Designing a minibinder for a Nitritalea halalkaliphila glyoxalase-family protein

This site asks a binder to cover a small nonpolar patch that is hemmed in by charge. Proline and leucine side chains on a short helix offer something to bury, while glutamates, a lysine and an arginine nearby need either water or a suitable partner. The target is the glyoxalase/bleomycin resistance protein/dioxygenase of Nitritalea halalkaliphila, and the binder is a helical protein of 64 residues. Nothing here is measured: the structures are computer models, and each effect on binding is judged by a model's score for the interface.

Target sequence: MKIFIPLLFALLITSLTQAQTQMNTTTPRAAAQIDHIAILVENLPESLSFYQKVFGFPRLEDPFRDEVHAWLGIGHGLSLHLIEDTWTSPTIDKNNHLCFAVSDLQGFIDNLNRLEIGYEDWPGAKKSVTTRPDGIQQIYLQDPNGYWIEVNDSLRP

Starting binder: KITLQEARDYYEEGIEAAQNGDLDLAAKLLARGHLRGSDSDNPEIREYADMSVDAFLAIRRARQ

This is the structural model for those sequences.
Amino acid sequence: MKIFIPLLFALLITSLTQAQTQMNTTTPRAAAQIDHIAILVENLPESLSFYQKVFGFPRLEDPFRDEVHAWLGIGHGLSLHLIEDTWTSPTIDKNNHLCFAVSDLQGFIDNLNRLEIGYEDWPGAKKSVTTRPDGIQQIYLQDPNGYWIEVNDSLRP
Amino acid sequence: KITLQEARDYYEEGIEAAQNGDLDLAAKLLARGHLRGSDSDNPEIREYADMSVDAFLAIRRARQ
């Protein structure tokens, strides 16, 4: 009785290939992802109104149900948490900013103008837009507490 | 959940307090009307909440 060695070798190669494929598809260790951003605000009604009127962020139900916390939906199941405190950040470097993408930057700017809210380009020219080297257009504005916000058109069609 | 009548009451009583010169009470009522009404799924309640915060901010600006 003769043993067919080529078949055994083929089975071994298949098993090694499957083990290799299994190893290459292993999920990495639990990866972090953003869940929310929290900021301190001096006046909750003012900051809540700002983010609702400027960005159209829907207010979410929050677990505190007090006059100190407000949660806003910022897309993708993420939230911005506004927390009222008597402490206020004095000066914020423009390099430290939140960034929101919009599909219609001109429509966003038209709303800022209607609300009489100032914006600038990256160097600080008033009512001006920066075009990035990749063609994305961006503006900068400050919230009621002086937090810098970039708004860009990276969601443009 | 805030009711439509509660949203109206916060706004109207806040305005009345302001007209009577009680700006502390006016600010408190108007802020509360906004904070409690702004997450409503009822557009009429949201409109009162918006009116309340607009009045609150006007009072805040006048006091600074």
């Amino acid at each position: 009785m003769k043993i067919f060695i080529p078949l055994l070798f083929a089975l071994l190669i298949t098993s090694l290939t499957q083990a290799q494929t299994q190893m290459n598809t292993t999920t990495p260790r639990a990866a972090a992802q953003i869940d929310h951003i929290a900021i301190l605000v001096e006046n909750l009604p003012e900051s809540l109104s700002f983010y609702q009127k400027v960005f159209g962020f829907p207010r979410l139900e929050d677990p505190f149900r007090d006059e100190v916390h407000a949660w806003l939906g910022i897309g993708h199941g993420l939230s911005l948490h506004l927390i009222e405190d008597t402490w206020t950040s004095p000066t914020i470097d423009k390099n430290n900013h939140l960034c929101f993408a919009v599909s219609d930057l001109q429509g966003f700017i038209d709303n800022l103008n209607r609300l009489e809210i100032g914006y600038e380009d990256w160097p600080g020219a008033k009512k001006s837009v920066t075009t990035r080297p990749d063609g994305i257009q961006q503006i900068y504005l400050q919230d009621p507490n002086g937090y810098w916000i970039e708004v860009n058109d990276s969601l443009r069609p | 959940k805030i009711t439509l009548q509660e949203a109206r009451d916060y706004y109207e009583e806040g305005i009345e307090a302001a007209q009577n010169g009680d700006l502390d009470l006016a600010a408190k009522l108007l802020a509360r009307g906004h904070l409690r009404g702004s997450d409503s799924d009822n557009p009429e309640i949201r409109e009162y909440a918006d009116m309340s915060v607009d009045a609150f901010l006007a009072i805040r600006r006048a006091r600074q």

The starting binder meets the target with its second and third helices and the loop between them. Each trial makes one swap in the binder and compares the result with the baseline, meaning the best design so far.

Trial 1. Leu35Gln makes computed binding go down. In the baseline, this helix 2 leucine lies against the target's Leu44, Pro45 and Glu67, and its backbone forms a hydrogen bond with the target's Arg59. With glutamine, the model cannot place the binder reliably. A polar amide is probably a poor cover for the nonpolar surfaces of leucine and proline.

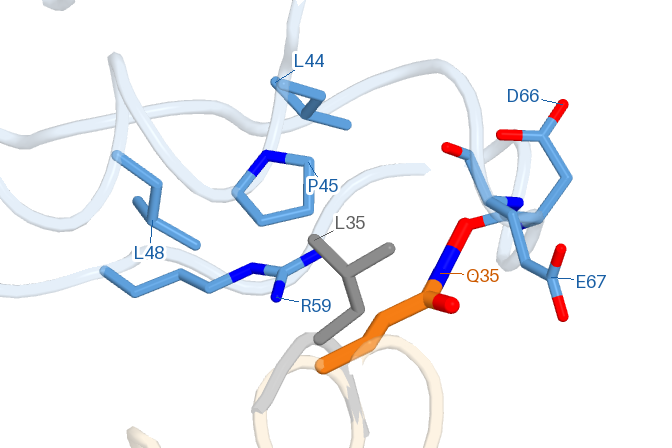
Leu35Gln near the target's Leu44, Pro45, Arg59 and Glu67, with the old side chain in gray, the new one in orange and target residues in blue. Throughout, dashed lines are the polar contacts of just the one model drawn; the text counts only contacts that most of the models share.

Trial 2. Leu35Asp is predicted to be deleterious. It leaves no trustworthy model of the complex from which to read new contacts. Aspartate would give up the leucine's hydrophobic contact with the target's Leu44 and Pro45, and it might also be repelled by the target's Glu67.

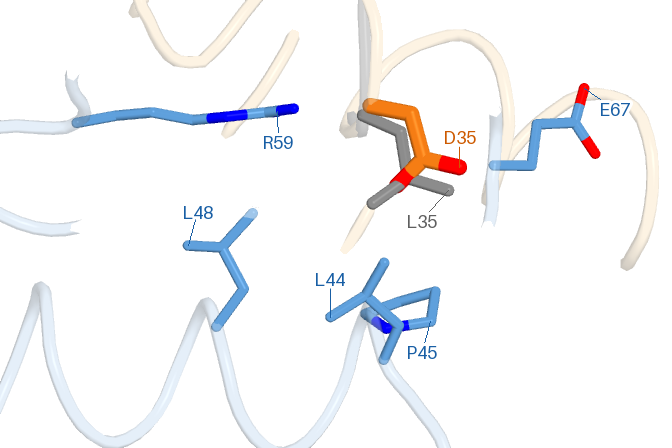
Leu35Asp, overlaid on the earlier design's pose, near the target's Leu44, Pro45, Arg59 and Glu67.

Trial 3. Asp54Leu is inferior by the score. The aspartate, on helix 3, forms a salt bridge with the target's Lys53. Leucine cannot make that ion pair, which may be why the variant's position on the target becomes uncertain.

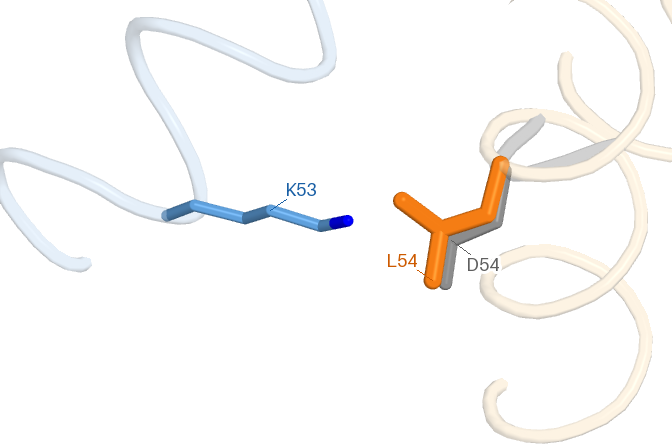
Asp54Leu, overlaid on the earlier design's pose, beside the target's Lys53.

Trial 4. With Leu57Tyr, predicted binding is reduced. The helix 3 leucine rests against the target's Glu46, whose side chain has a nonpolar stem beneath its charge. The tyrosine variant finds no convincing arrangement, perhaps because a long, rigid ring fits this space less well than a compact aliphatic group.

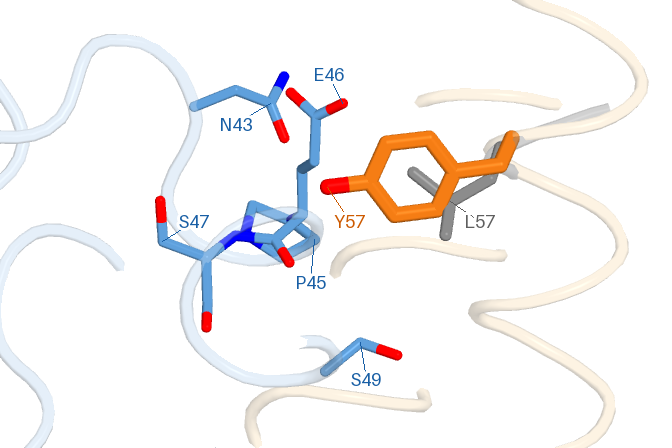
Leu57Tyr, overlaid on the earlier design's pose, near the target's Asn43, Pro45, Glu46 and Ser49.

Trial 5. Ala31Val is expected to hurt. The alanine, on helix 2, only grazes the target's Pro45, and with valine the docking becomes unreliable. So faint a contact explains little. Valine may crowd its neighbours, and its branching near the backbone also suits a helix less well than alanine does.

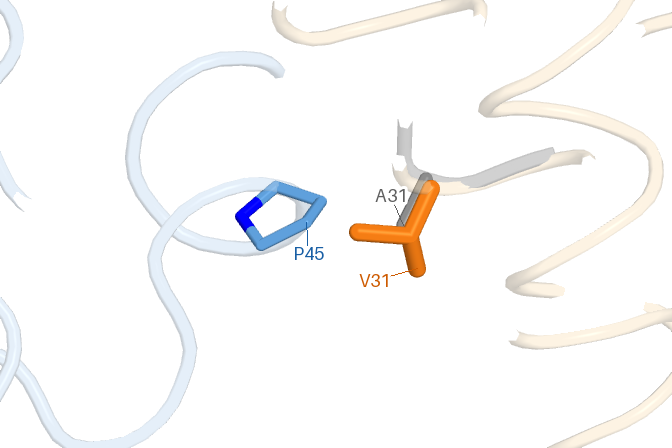
Ala31Val beside the target's Pro45.

Trial 6. Arg60Trp lowers computed binding. The binder's arginine, on helix 3, lies along the target's Asn43 and makes a salt bridge with its Glu46. The tryptophan complex is too uncertain to interpret, but an indole offers bulk without positive charge, so the lost ion pair is a likely cause.

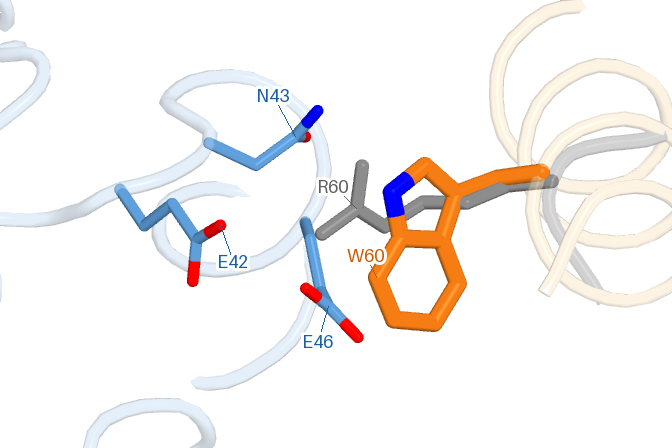
Arg60Trp, overlaid on the earlier design's pose, near the target's Glu42, Asn43 and Glu46.

Trial 7. Asp54Glu is predicted to be deleterious. Glutamate keeps the negative charge that pairs with the target's Lys53 and adds just one methylene, yet the model no longer settles on a binding arrangement. Taken with the leucine result, this suggests that the position depends on aspartate's length as well as its charge.

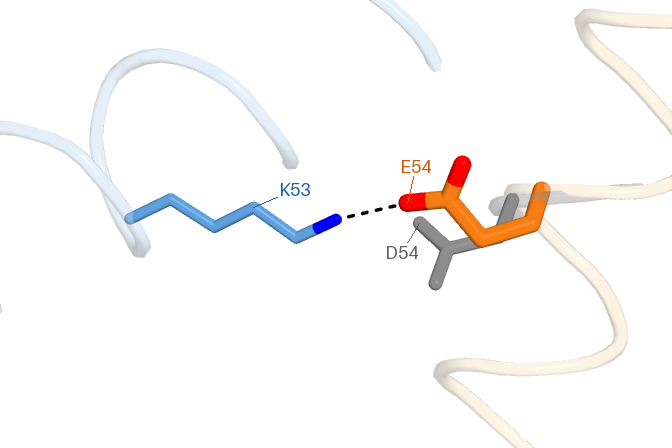
Asp54Glu beside the target's Lys53.

Trial 8. For Leu57Arg, computed binding goes down. Arginine could in principle turn the leucine's contact with the target's Glu46 into a salt bridge, but no dependable complex emerges to show one. The binder's Arg60 already pairs with that glutamate. As with tyrosine, a longer and more polar side chain seems a poor substitute for leucine here.

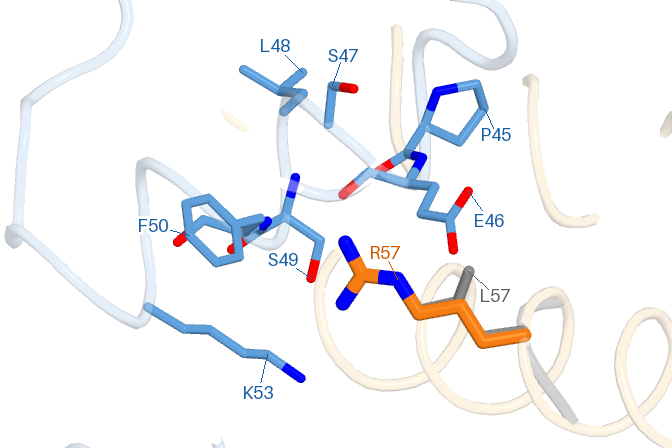
Leu57Arg, overlaid on the earlier design's pose, near the target's Pro45, Glu46, Ser49 and Lys53.

Trial 9. Arg60His is inferior by the score. Histidine is shorter than arginine and mostly uncharged at neutral pH, so it is unlikely to preserve the salt bridge with the target's Glu46. The binder's placement is again in doubt.

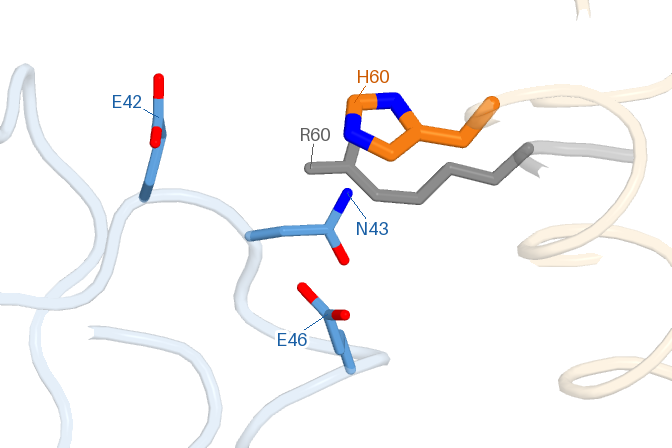
Arg60His near the target's Glu42, Asn43 and Glu46.

Trial 10. Phe56Ile reduces predicted binding. The phenylalanine, on helix 3, leans against the target's Asn43 and Pro45, whereas the isoleucine variant has no well-defined position. Both side chains are hydrophobic, so shape probably matters: a flat aromatic face can lie against a proline ring in a way that a branched chain cannot.

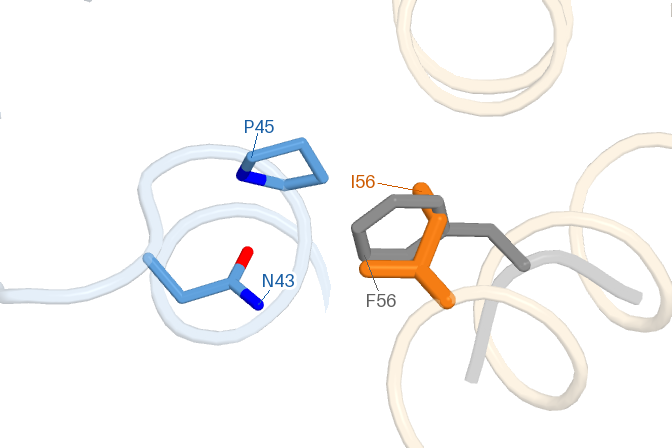
Phe56Ile near the target's Asn43 and Pro45.

Trial 11. Arg60Ser is expected to hurt. Serine has neither the charge to pair with the target's Glu46 nor, probably, the reach to cover its Asn43, and the modelled complex is unreliable. Since a small replacement loses ground just as a large one does, crowding alone is unlikely to explain this position.

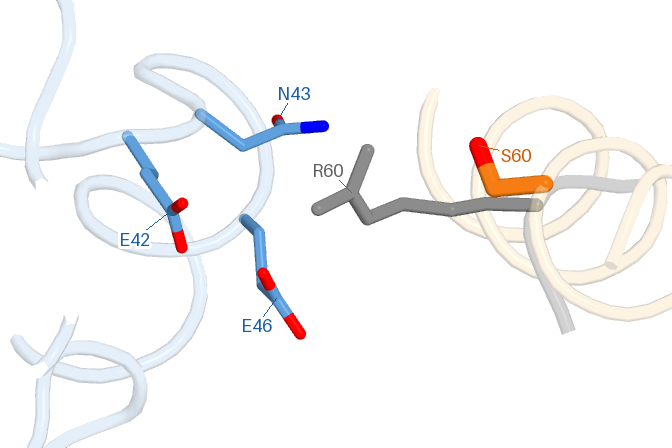
Arg60Ser, overlaid on the earlier design's pose, near the target's Glu42, Asn43 and Glu46.

Trial 12. With Asp39Glu, predicted binding is improved. The aspartate, in the loop after helix 2, touches the target's Arg59 without forming an ion pair. Glutamate keeps the contact and adds a salt bridge to that arginine, presumably thanks to its longer reach. It also comes close to the like charge of the target's Asp62, a cost that appears tolerable. The same lengthening scores worse at binder position 54, so its value depends on local geometry. Glu39 joins the baseline.

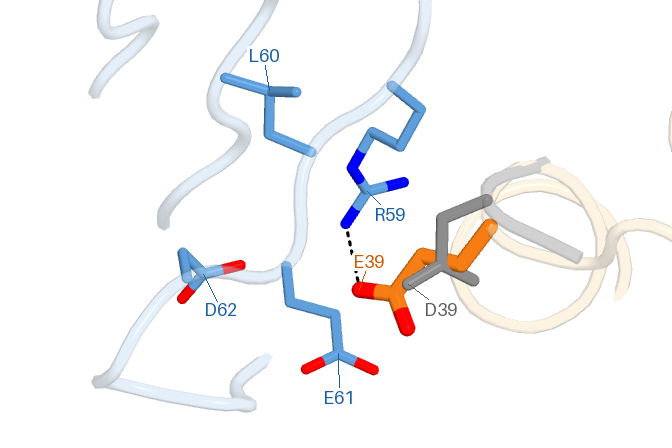
Asp39Glu near the target's Arg59, Glu61 and Asp62.

Trial 13. Arg60Glu sends computed binding sharply down from the new baseline. The swap reverses the charge facing the target's Glu46, probably replacing attraction with repulsion, and the model offers no credible arrangement of the two proteins.

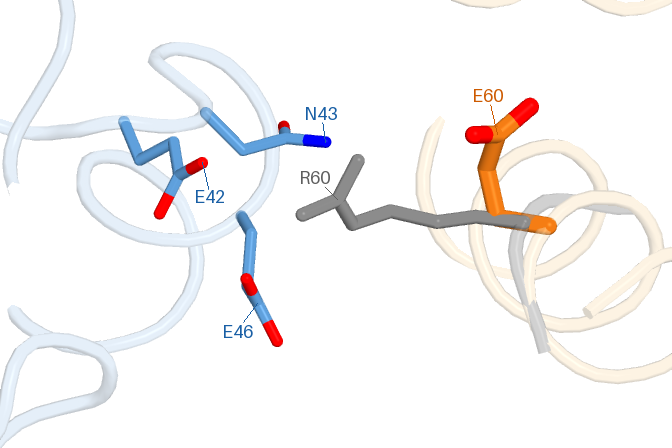
Arg60Glu near the target's Glu42, Asn43 and Glu46.

Trial 14. Leu35Asn is predicted to be strongly deleterious. Asparagine is close to leucine in shape but polar, and the variant cannot be docked with any certainty. Together with glutamine and aspartate, it points to a need for a hydrophobic side chain against the target's Leu44 and Pro45. All three retain the backbone atoms that could bond to the target's Arg59, so the difference likely lies in the side chain.

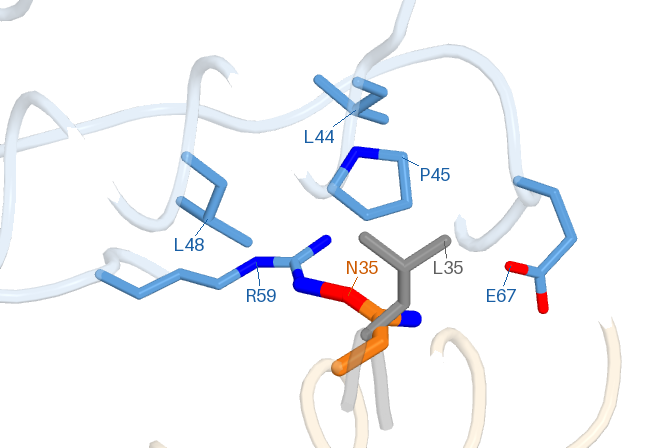
Leu35Asn near the target's Leu44, Pro45, Arg59 and Glu67.

Trial 15. Arg60Thr is far inferior by the score. Threonine is short and neutral, and nothing firm can be said about where this variant sits. Like the other replacements at this position, it lacks the long, positively charged side chain that reaches the target's Glu46, which is the simplest explanation for them all.

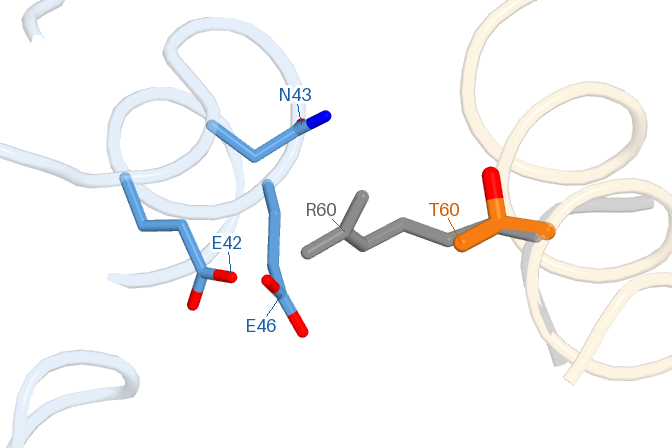
Arg60Thr, overlaid on the earlier design's pose, near the target's Glu42, Asn43 and Glu46.

Trial 16. Ala31Val, now made alongside Glu39, greatly reduces predicted binding. Alanine's marginal contact with the target's Pro45 again gives way to an uncertain complex, so the change in the loop does not make valine acceptable. The drop may be larger than in trial 5 simply because the baseline is now higher.

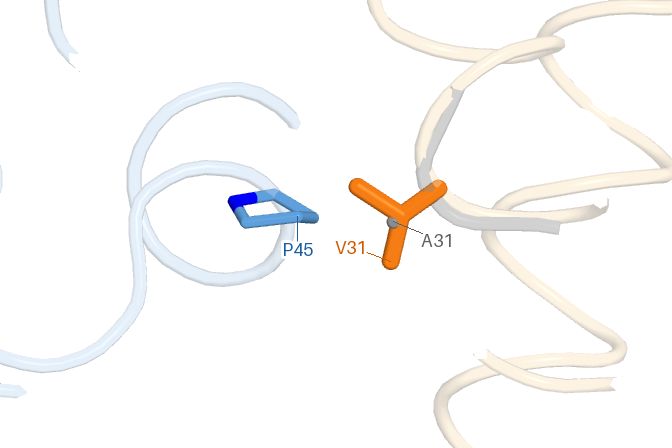
Ala31Val in the Glu39 design, beside the target's Pro45.

Trial 17. Phe56Tyr is predicted to be beneficial. Tyrosine keeps the ring's contacts with the target's Asn43 and Pro45 and adds a hydrogen bond to Asn43. The gain plausibly comes from giving that amide a polar partner while preserving the aromatic face that isoleucine lacks. Tyr56 is carried forward with Glu39.

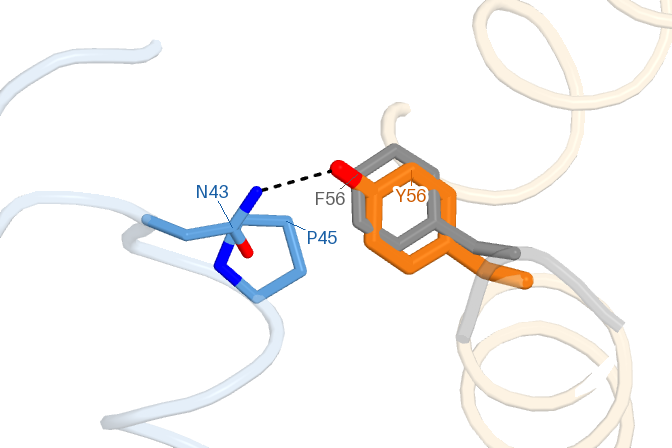
Phe56Tyr near the target's Asn43 and Pro45.

Trial 18. His34Phe makes computed binding go up by a large margin. In the current baseline, this helix 2 histidine touches the target's Pro45 and Leu48; its contact with Ser49 and hydrogen bond to Gln52, present in the starting model, are already absent. Phenylalanine covers the target's Pro45, Leu48 and Ser49, and a wholly nonpolar ring probably suits this patch better than an imidazole. Elsewhere, the binder's Arg32 now lies against the target's Glu67, and the binder's Arg36 gains a salt bridge with it, so a shift in how the helix sits may contribute. Phe34 is kept.

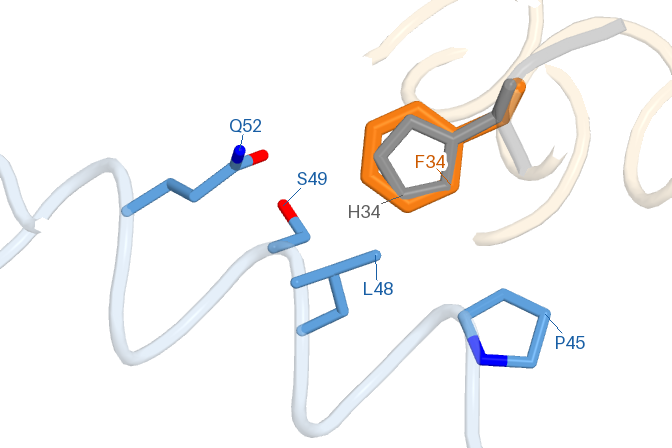
His34Phe near the target's Pro45, Leu48, Ser49 and Gln52.

The best design overall combines His34Phe, Asp39Glu and Phe56Tyr. It is far superior to the start by the score, and its interface is predicted with confidence.

Final binder: KITLQEARDYYEEGIEAAQNGDLDLAAKLLARGFLRGSESDNPEIREYADMSVDAYLAIRRARQ

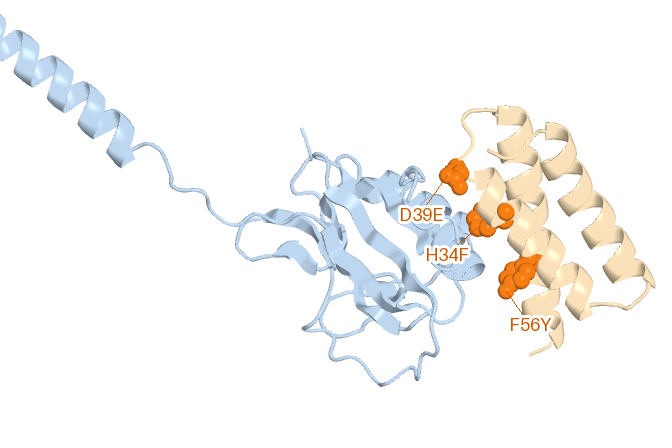
The whole final complex, with the target in pale blue, the binder in pale orange and the side chains that differ from the start as orange spheres.

In the final model, the binder's Glu39 still touches the target's Arg59, but the salt bridge of trial 12 is no longer seen, and its like-charged neighbour is now the target's Glu61. That glutamate also pairs with the binder's Lys1. The detailed explanation for Glu39 therefore deserves some caution.

For this target, the predictions favor a hydrophobic centre built around its Pro45 and neighbouring Leu44 and Leu48. On the binder, that means a nonpolar aromatic ring at position 34, leucine at 35, and an aromatic ring at 56, preferably tyrosine for its hydrogen bond to the target's Asn43. Alanine is preferred to valine at 31, and leucine to tyrosine or arginine at 57. The binder's Val53 also contacts this centre, though it is untested.

Around the edge, the predictions favor charges of the right sign and length: binder Arg60 for target Glu46, binder Asp54 for target Lys53, and binder Glu39 beside target Arg59. The binder's Arg32 and Arg36 pair with the target's Glu67, and its Ser38 forms a hydrogen bond with the target's Arg59, but no swap tests these. The changes to avoid, on the computed evidence, are polar side chains at binder position 35, loss of the ring at 56, a longer or uncharged residue at 54, and a neutral or acidic one at 60.